Engineer: The target is the RGS domain of the developmental regulator flbA from Emericella nidulans: SNNARLNHILQDPALRLLFREFLRFSLCEENLSFYIDVSEFTTQYHKFDKVGHFKKPDAVRETLAAAYGLYNAFLAPGSPCELNIDHALRNSLASRMTKAVGDDDSMLKSLQEVVQLFEMAQTSVFKLMSSDSVPKFLRDPKYSAI

The starting antibody Fv is: VH: QVQLQESGPGLVKPSETLSLTCTVSGFSIVGRSWHWVRQAPGKGLEWLGVIDRYRDITYNTPFTSRLTISVDTSKNQFSLKLSSVTAADTAVYYCARLGSDNSFHWGQGTLVTVSS VL: EIVLTQSPDFQSVTPKEKVTITCRASQSVSFFFHWYQQKPDQSPKLLIKHVNQLDSGIPSRFSGSGSGTDFTLTINSLEAEDAATYYCQQYLKTPLTFGQGTKLEIK

This is the structural model for those sequences.
Amino acid sequence: SNNARLNHILQDPALRLLFREFLRFSLCEENLSFYIDVSEFTTQYHKFDKVGHFKKPDAVRETLAAAYGLYNAFLAPGSPCELNIDHALRNSLASRMTKAVGDDDSMLKSLQEVVQLFEMAQTSVFKLMSSDSVPKFLRDPKYSAI
Amino acid sequence: QVQLQESGPGLVKPSETLSLTCTVSGFSIVGRSWHWVRQAPGKGLEWLGVIDRYRDITYNTPFTSRLTISVDTSKNQFSLKLSSVTAADTAVYYCARLGSDNSFHWGQGTLVTVSS
Amino acid sequence: EIVLTQSPDFQSVTPKEKVTITCRASQSVSFFFHWYQQKPDQSPKLLIKHVNQLDSGIPSRFSGSGSGTDFTLTINSLEAEDAATYYCQQYLKTPLTFGQGTKLEIK
Repeated sequence: SNNARLNHILQDPALRLLFREFLRFSLCEENLSFYIDVSEFTTQYHKFDKVGHFKKPDAVRETLAAAYGLYNAFLAPGSPCELNIDHALRNSLASRMTKAVGDDDSMLKSLQEVVQLFEMAQTSVFKLMSSDSVPKFLRDPKYSAI
Repeated sequence: QVQLQESGPGLVKPSETLSLTCTVSGFSIVGRSWHWVRQAPGKGLEWLGVIDRYRDITYNTPFTSRLTISVDTSKNQFSLKLSSVTAADTAVYYCARLGSDNSFHWGQGTLVTVSS
Repeated sequence: EIVLTQSPDFQSVTPKEKVTITCRASQSVSFFFHWYQQKPDQSPKLLIKHVNQLDSGIPSRFSGSGSGTDFTLTINSLEAEDAATYYCQQYLKTPLTFGQGTKLEIK
């Protein structure tokens, strides 16, 4: 399936580099960049969550700051790598990113919700790349022999 | 409405321990973080430390050897002790909590003068 | 420790003029940044939260801008009651820190 092919491409550094080149020429490179950056962010989040790192308010705030960096890079209006994703999902992330966060408990809940929303956005972007970009990449004469 | 009120001696002798209590009314101190901030006359604001909901304490670096923050849940109070004071510790001392927007909600402040 | 450096330390300003106060952080604080106003013998008062959101009851002549490390407080048409000391504050990580203050006087 194209999902399996995309996973294979993403796991192989050489194929991932070629796929990024293809997306750059297709003006869709931001989709891959978003996917990779969210994967790094969520992997770090889940690692820290498992070890109890978020009992410290500083850790929660620093992780929210990282989430805000992703939002500004890919989702904020006029961002340099602005994605085209579902409006409801974009609005949910915008709302969470622009609201004041509360005390320690409310702030951690906000982080958990932001992570879930980024994972949903990442799934949406994966499906887009799998259904559109992967077939085009595999049919492109420049890349099809690989 | 939540009210915070500092209390303690307004005059402390050099080398002794400055001791202040913040009484919280209208709100339980359990499950929240509590801060101390001070301001020397004519000077800026200086954050001293916090005791968090898990009773873990973070002190500002210059105060790690002299400052103790504690909580008394039965009295709904939290306290500050600063040992070995000098004239440089003369300041208005504020207790504070963070609101839902992470801004400080301050007590009235109490002036503590360190003098012979 | 995140150091906040305000500029200027002091400014004397004619009423109705525009005032700009800057605050530079030694490392990014994202949006975890407030402005406080303090008048003599009073506790600090929250002015602008989260970089650019006016607190309830603050006149619209106040505004905040910036991101990351560079932040600006603007008063578009100074009123006599705005004479005060202004502090920036980061709350990204402990120790929580304040700028050294900017004292604003009316000519």

Analyst: All structures and binding effects discussed here are computed, not measured.

Engineer: Numbering runs sequentially along each chain; H: and L: mark the antibody's heavy and light chains, and target residues have no prefix. The first round changes L:Phe32, which rests against Arg61, Leu64 and Ala65, to Trp. Does predicted binding go up, go down or stay flat?

Analyst: Down, by a lot. No reliable bound arrangement emerges. The larger indole probably does not fit where the phenyl ring meets this helix.

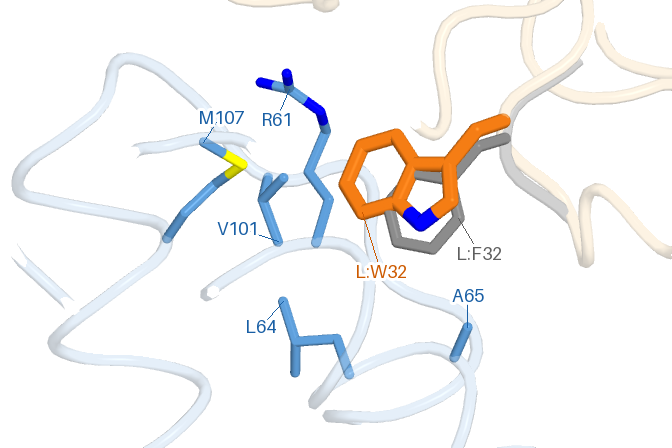
L:Phe32 to Trp near Arg61, Leu64 and Ala65, with the old side chain gray, the new one orange and target residues blue. In every panel, a dashed line is a polar contact in that particular model; the text counts only contacts that most of the models share.

Engineer: Consider H:Leu98 to Gln, L:Ser30 to Tyr and L:Tyr91 to Asn. The leucine grazes Arg61, the serine touches Ala65, and the tyrosine's backbone hydrogen-bonds to Arg61. Does the set raise, lower or preserve predicted binding?

Analyst: It lowers it sharply. The complex cannot be modelled with confidence, and the blame cannot be assigned to any one change.

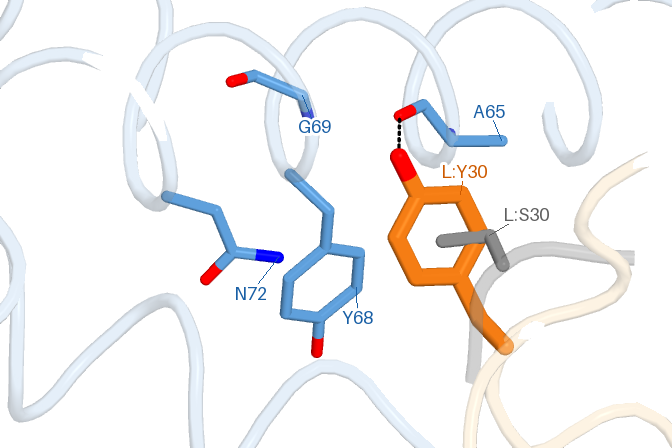
L:Ser30 to Tyr beside Ala65, Tyr68 and Asn72.

Engineer: Next come H:Ser100 to Leu, L:Phe32 to Trp and L:Leu92 to Arg. The serine shares a backbone hydrogen bond with Gly102, the phenylalanine covers Arg61, Leu64 and Ala65, and the leucine lies against Arg61 and Glu62. What is the impact?

Analyst: Predicted binding strength decreases greatly, with no dependable placement of the antibody. The tryptophan is damaging alone and may suffice to explain this, so the other two changes cannot be judged.

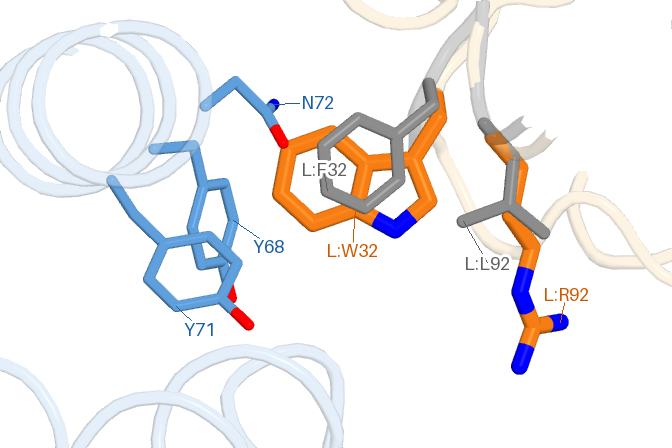
L:Phe32 to Trp and L:Leu92 to Arg, with the old binder laid onto the new pose, near Tyr68, Tyr71 and Asn72.

Engineer: H:Asn102 hydrogen-bonds to the backbone of the target's Gly102. Is complex formation favoured or disfavoured by H:Asn102 to Tyr?

Analyst: Disfavoured, in the prediction. The new contacts are uncertain, but a bulky ring may crowd the target loop.

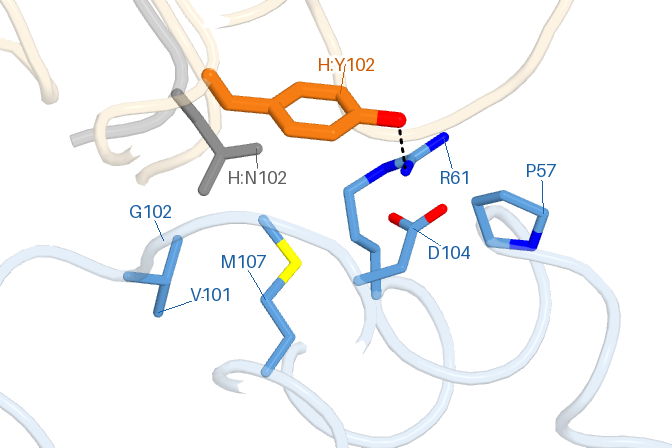
H:Asn102 to Tyr near the target's Arg61, Val101, Gly102 and Met107.

Engineer: H:Arg55 has no lasting contact with the target. What is the predicted effect of H:Arg55 to Gly?

Analyst: Negative. No trustworthy complex results, and contacts do not explain why. Glycine might make this heavy-chain loop, CDR-H2, too flexible.

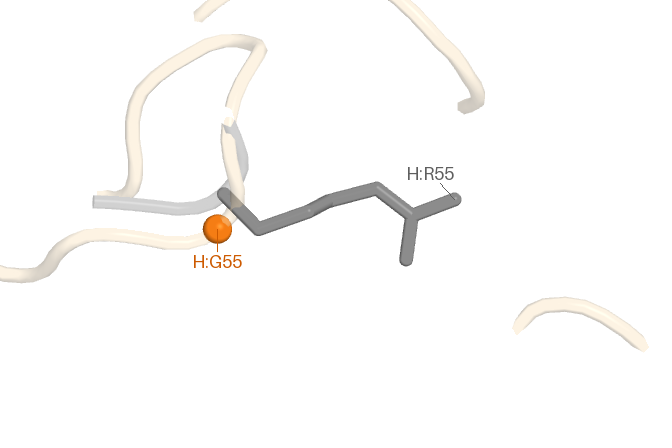
H:Arg55 to Gly, with no target residue close enough to draw.

Engineer: Does L:Tyr91 to Gln, where the backbone bonds to Arg61, make the starting antibody a weaker binder?

Analyst: Not weaker; it is predicted to be stronger, and becomes the working design. The backbone bond survives, while H:Asn102 loses its bond to Gly102, L:Phe32 its packing with Ala65, and L:Lys93 its packing with Asp58. The contacts thus leave the gain unexplained. Glutamine may simply fit better; the similar asparagine appears only alongside other changes, so it offers no clean comparison.

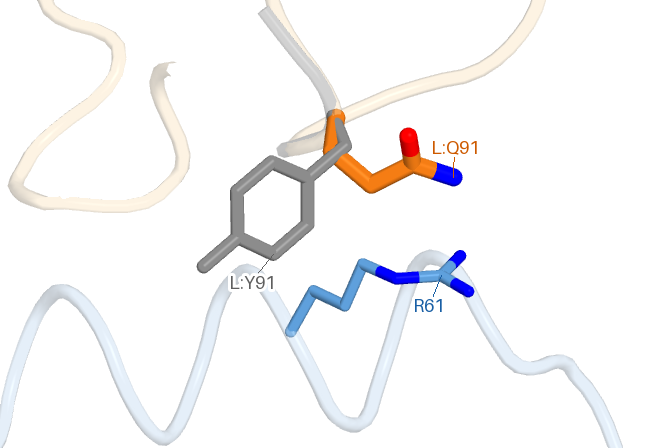
L:Tyr91 to Gln beside Arg61.

Engineer: Now take H:Asp52 to Tyr, H:Asn102 to Gly and L:Leu96 to Phe. The aspartate just reaches Pro57, the asparagine brushes Arg61, Val101, Gly102 and Met107, and the leucine has no consistent partner. Up, down or flat?

Analyst: Predicted binding goes up, and all three join the working design. H:Tyr52 sits against Pro57, L:Phe96 meets Arg61, and H:Gly102 only skims the target's Gly102. Aromatic faces suit both proline rings and arginine side chains, so added packing is a plausible cause, though no single change can take the credit.

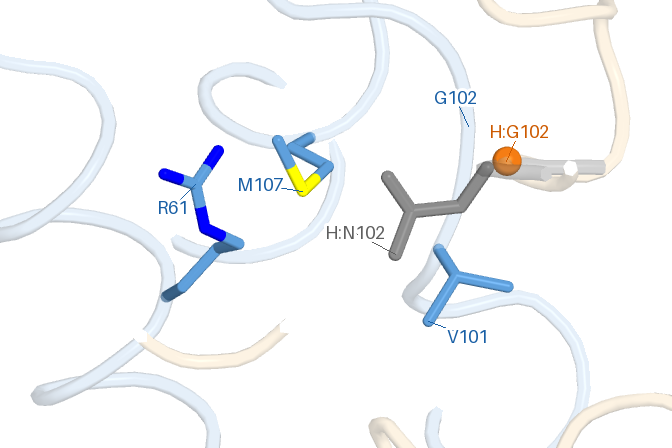
H:Asn102 to Gly near the target's Arg61, Val101, Gly102 and Met107.

Engineer: Consider L:Leu92 to Tyr. The leucine lies against Arg61 and Glu62, with a backbone bond to Arg61. Does this raise, lower or preserve predicted binding?

Analyst: It roughly preserves it, so leucine stays. Tyrosine keeps those contacts and reaches Ala65, while H:Arg32 gains a salt bridge to Asp105. Leucine apparently already supplies the packing that matters.

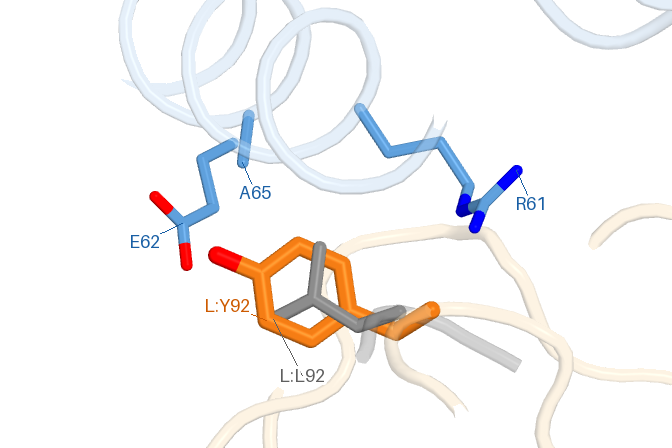
L:Leu92 to Tyr beside Arg61, Glu62 and Ala65.

Engineer: In the working design, H:Arg32 forms a salt bridge with Asp103. What is the impact of H:Arg32 to Tyr?

Analyst: Computed binding strength is essentially unaffected, and the change is dropped. Tyrosine hardly reaches Asp103, but H:Tyr52 gains packing with Asp104, H:Gly99 a backbone bond with Asp103, and L:His50 a bond to the Ala100 backbone. Either these compensate or the salt bridge contributes little.

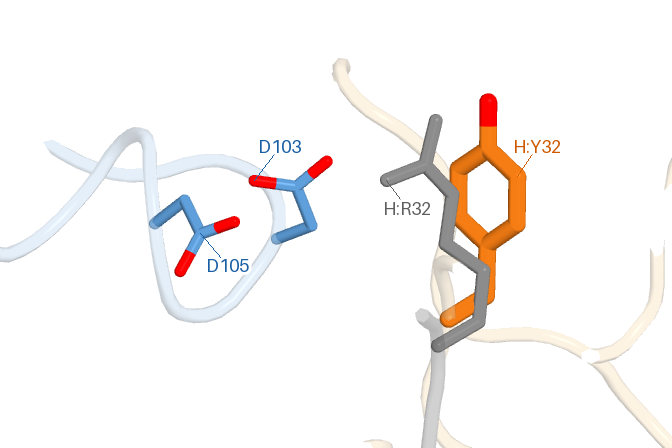
H:Arg32 to Tyr near Asp103 and Asp105.

Engineer: This round combines H:Gly102 to Asn, L:Phe31 to Tyr and L:His50 to Ile. The glycine skims the target's Gly102, the phenylalanine contacts Tyr68, Ala100 and Val101, and the histidine rests on Val101. Is complex formation favoured or disfavoured?

Analyst: Neither, by the prediction, so the working design stands. H:Asn102 meets Met107, L:Tyr31 keeps only Tyr68, and L:Ile50 lies against Ala100. Elsewhere, H:Tyr52 gains packing with Asp104, H:Arg53 a salt bridge to Asp103, and H:Tyr54 a hydrogen bond to Asp105. Gains and losses may cancel.

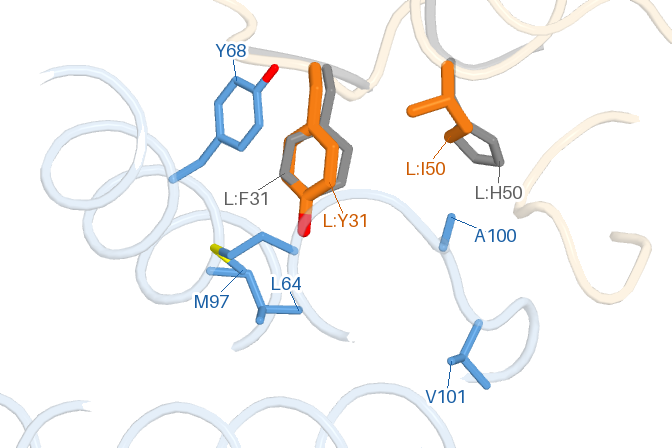
L:Phe31 to Tyr and L:His50 to Ile near Tyr68, Ala100 and Val101.

Engineer: H:Gly99 lightly touches Gly102 and Asp103. What is the predicted effect of H:Gly99 to Met?

Analyst: Neutral, and glycine stays. Methionine makes the same faint contacts, so its side chain seems to find nothing useful. Meanwhile, L:His50 trades Val101 for Ala100, H:Gly102 gains a backbone bond with Val101, and L:Lys93 regains Asp58.

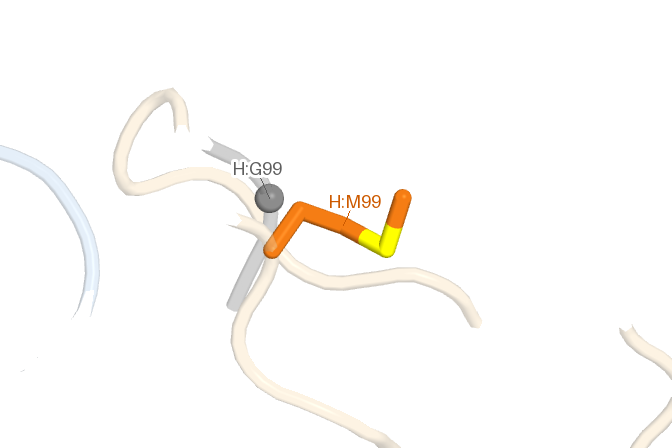
H:Gly99 to Met, with no target residue near enough to show.

Engineer: L:Phe31 lies against Tyr68, Ala100 and Val101. Does L:Phe31 to Val make this a weaker binder?

Analyst: Stronger, in fact, according to the prediction, and valine enters the working design. It retains only Tyr68, but L:Phe32 now reaches Met107, and L:Lys93 settles against Asp58 and Glu62. A compact hydrophobic residue may let the light chain seat better than an aromatic ring does here.

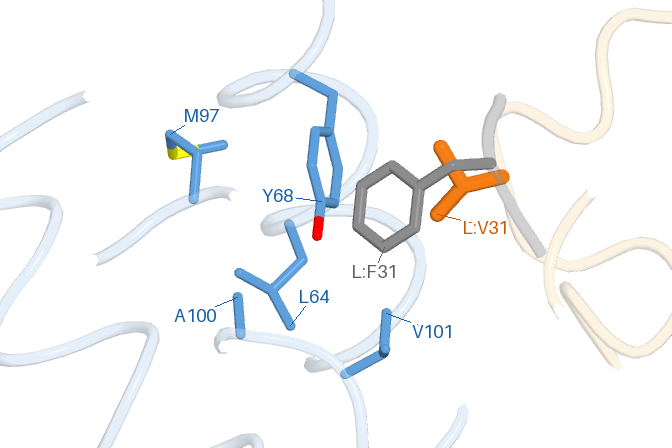
L:Phe31 to Val near Tyr68, Ala100 and Val101.

Engineer: Take H:Arg32 to Lys, H:Gly99 to Thr and H:Ser100 to Lys together. The arginine now has no stable partner, the glycine grazes Asp103, and the serine bonds to Asp103 backbone to backbone. Up, down or flat?

Analyst: Predicted binding is flat, and none is kept. H:Lys32 forms a salt bridge with Asp103, while the other two positions keep their contacts. The charge pair may barely repay the cost of displacing water.

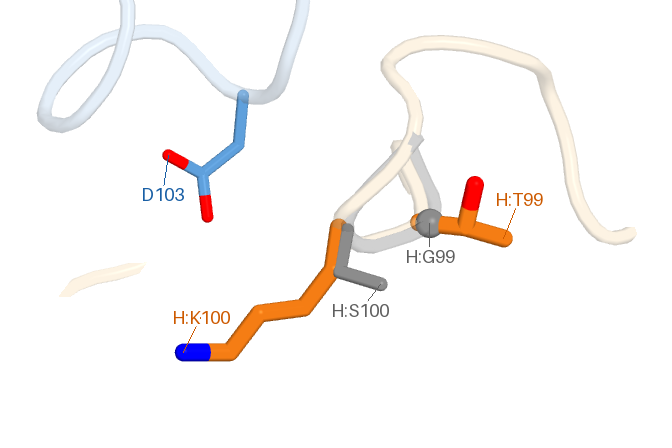
H:Ser100 to Lys and H:Gly99 to Thr near Asp103.

Engineer: Consider H:Ser100 to Lys alone, at that backbone bond to Asp103. Does it raise, lower or preserve predicted binding?

Analyst: It preserves it, more or less, and serine stays. Lysine makes the same bond, which uses only main-chain atoms and probably explains the tolerance.

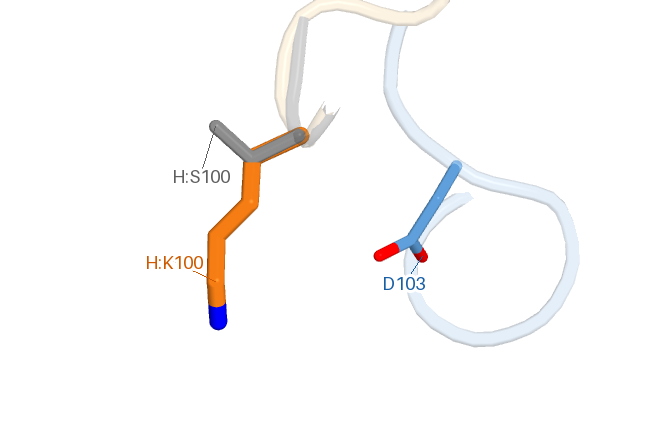
H:Ser100 to Lys beside Asp103.

Engineer: And what is the impact of H:Gly99 to Thr alone, where glycine grazes Asp103?

Analyst: Modelled binding strength is about the same, so glycine remains. Threonine only brushes Gly102 and Asp103. Like methionine, it seems to be accommodated without contributing.

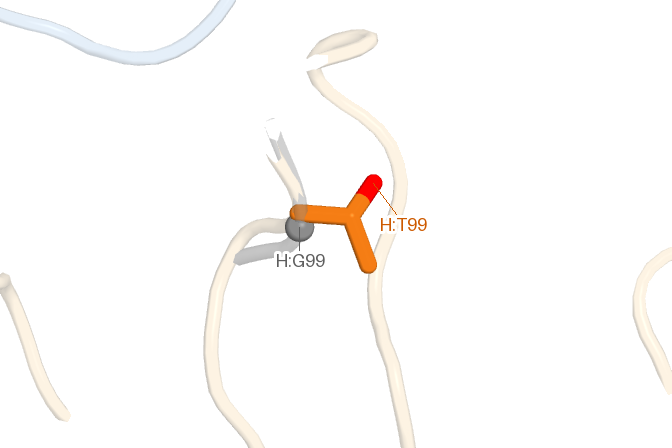
H:Gly99 to Thr, with no target residue close enough to draw.

Engineer: H:Leu98 now makes marginal contact with Asp104. Is complex formation favoured or disfavoured by H:Leu98 to His?

Analyst: It is predicted to be disfavoured, so leucine stays. Histidine has no persistent target contact, although L:Phe32 regains Ala65. Such small differences hardly explain the loss. Leucine may support its own loop through hydrophobic packing, which would also fit the poor round containing glutamine here.

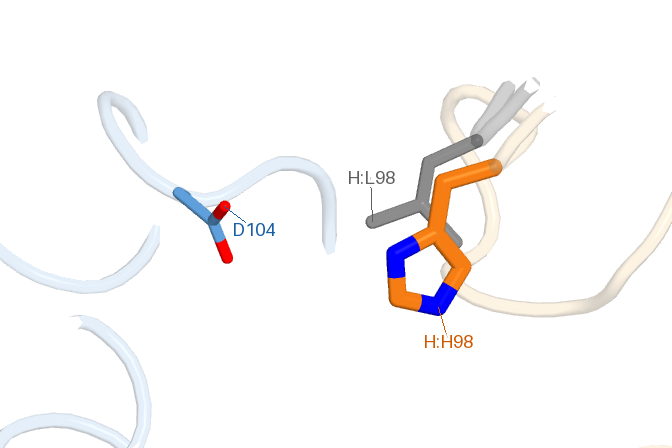
H:Leu98 to His near Asp104.

Engineer: Which design is best overall?

Analyst: The one carrying H:Asp52 to Tyr, H:Asn102 to Gly, L:Phe31 to Val, L:Tyr91 to Gln and L:Leu96 to Phe. It is predicted to bind far better than the start, with a confidently modelled interface: VH: QVQLQESGPGLVKPSETLSLTCTVSGFSIVGRSWHWVRQAPGKGLEWLGVIYRYRDITYNTPFTSRLTISVDTSKNQFSLKLSSVTAADTAVYYCARLGSDGSFHWGQGTLVTVSS VL: EIVLTQSPDFQSVTPKEKVTITCRASQSVSVFFHWYQQKPDQSPKLLIKHVNQLDSGIPSRFSGSGSGTDFTLTINSLEAEDAATYYCQQQLKTPFTFGQGTKLEIK

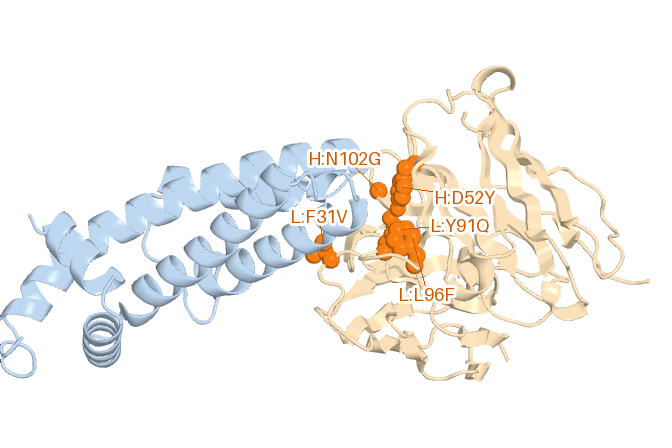
The whole final complex, with the target pale blue, the binder pale orange and side chains that differ from the start as orange spheres.

Engineer: What does this target want from a binder?

Analyst: The predictions favour a close fit around Arg61. L:Phe32, L:Leu92 and L:Phe96 surround it with hydrophobic side chains, while the backbones of L:Gln91 and L:Leu92 hydrogen-bond to it. L:Phe32 also contacts Leu64, Val101 and Met107. Along the same helix, the favoured design has an aromatic H:Tyr52 on Pro57, a hydrogen-bonding L:Thr94 at Asp58, a positive L:Lys93 at Glu62, a small L:Ser30 on Ala65 and a compact L:Val31 on Tyr68.

On the neighbouring stretch, L:His50 rests on Val101, H:Ser100 bonds to Asp103 through the backbone, and H:Arg53 pairs with Asp105. Further salt bridges to these aspartates bring no clear predicted gain.

The predictions argue against tryptophan at L:32, tyrosine at H:102, glycine at H:55 and histidine, perhaps polar residues generally, at H:98. They favour side chains that fit over those that merely touch more, and care with residues that may shape the antibody's loops.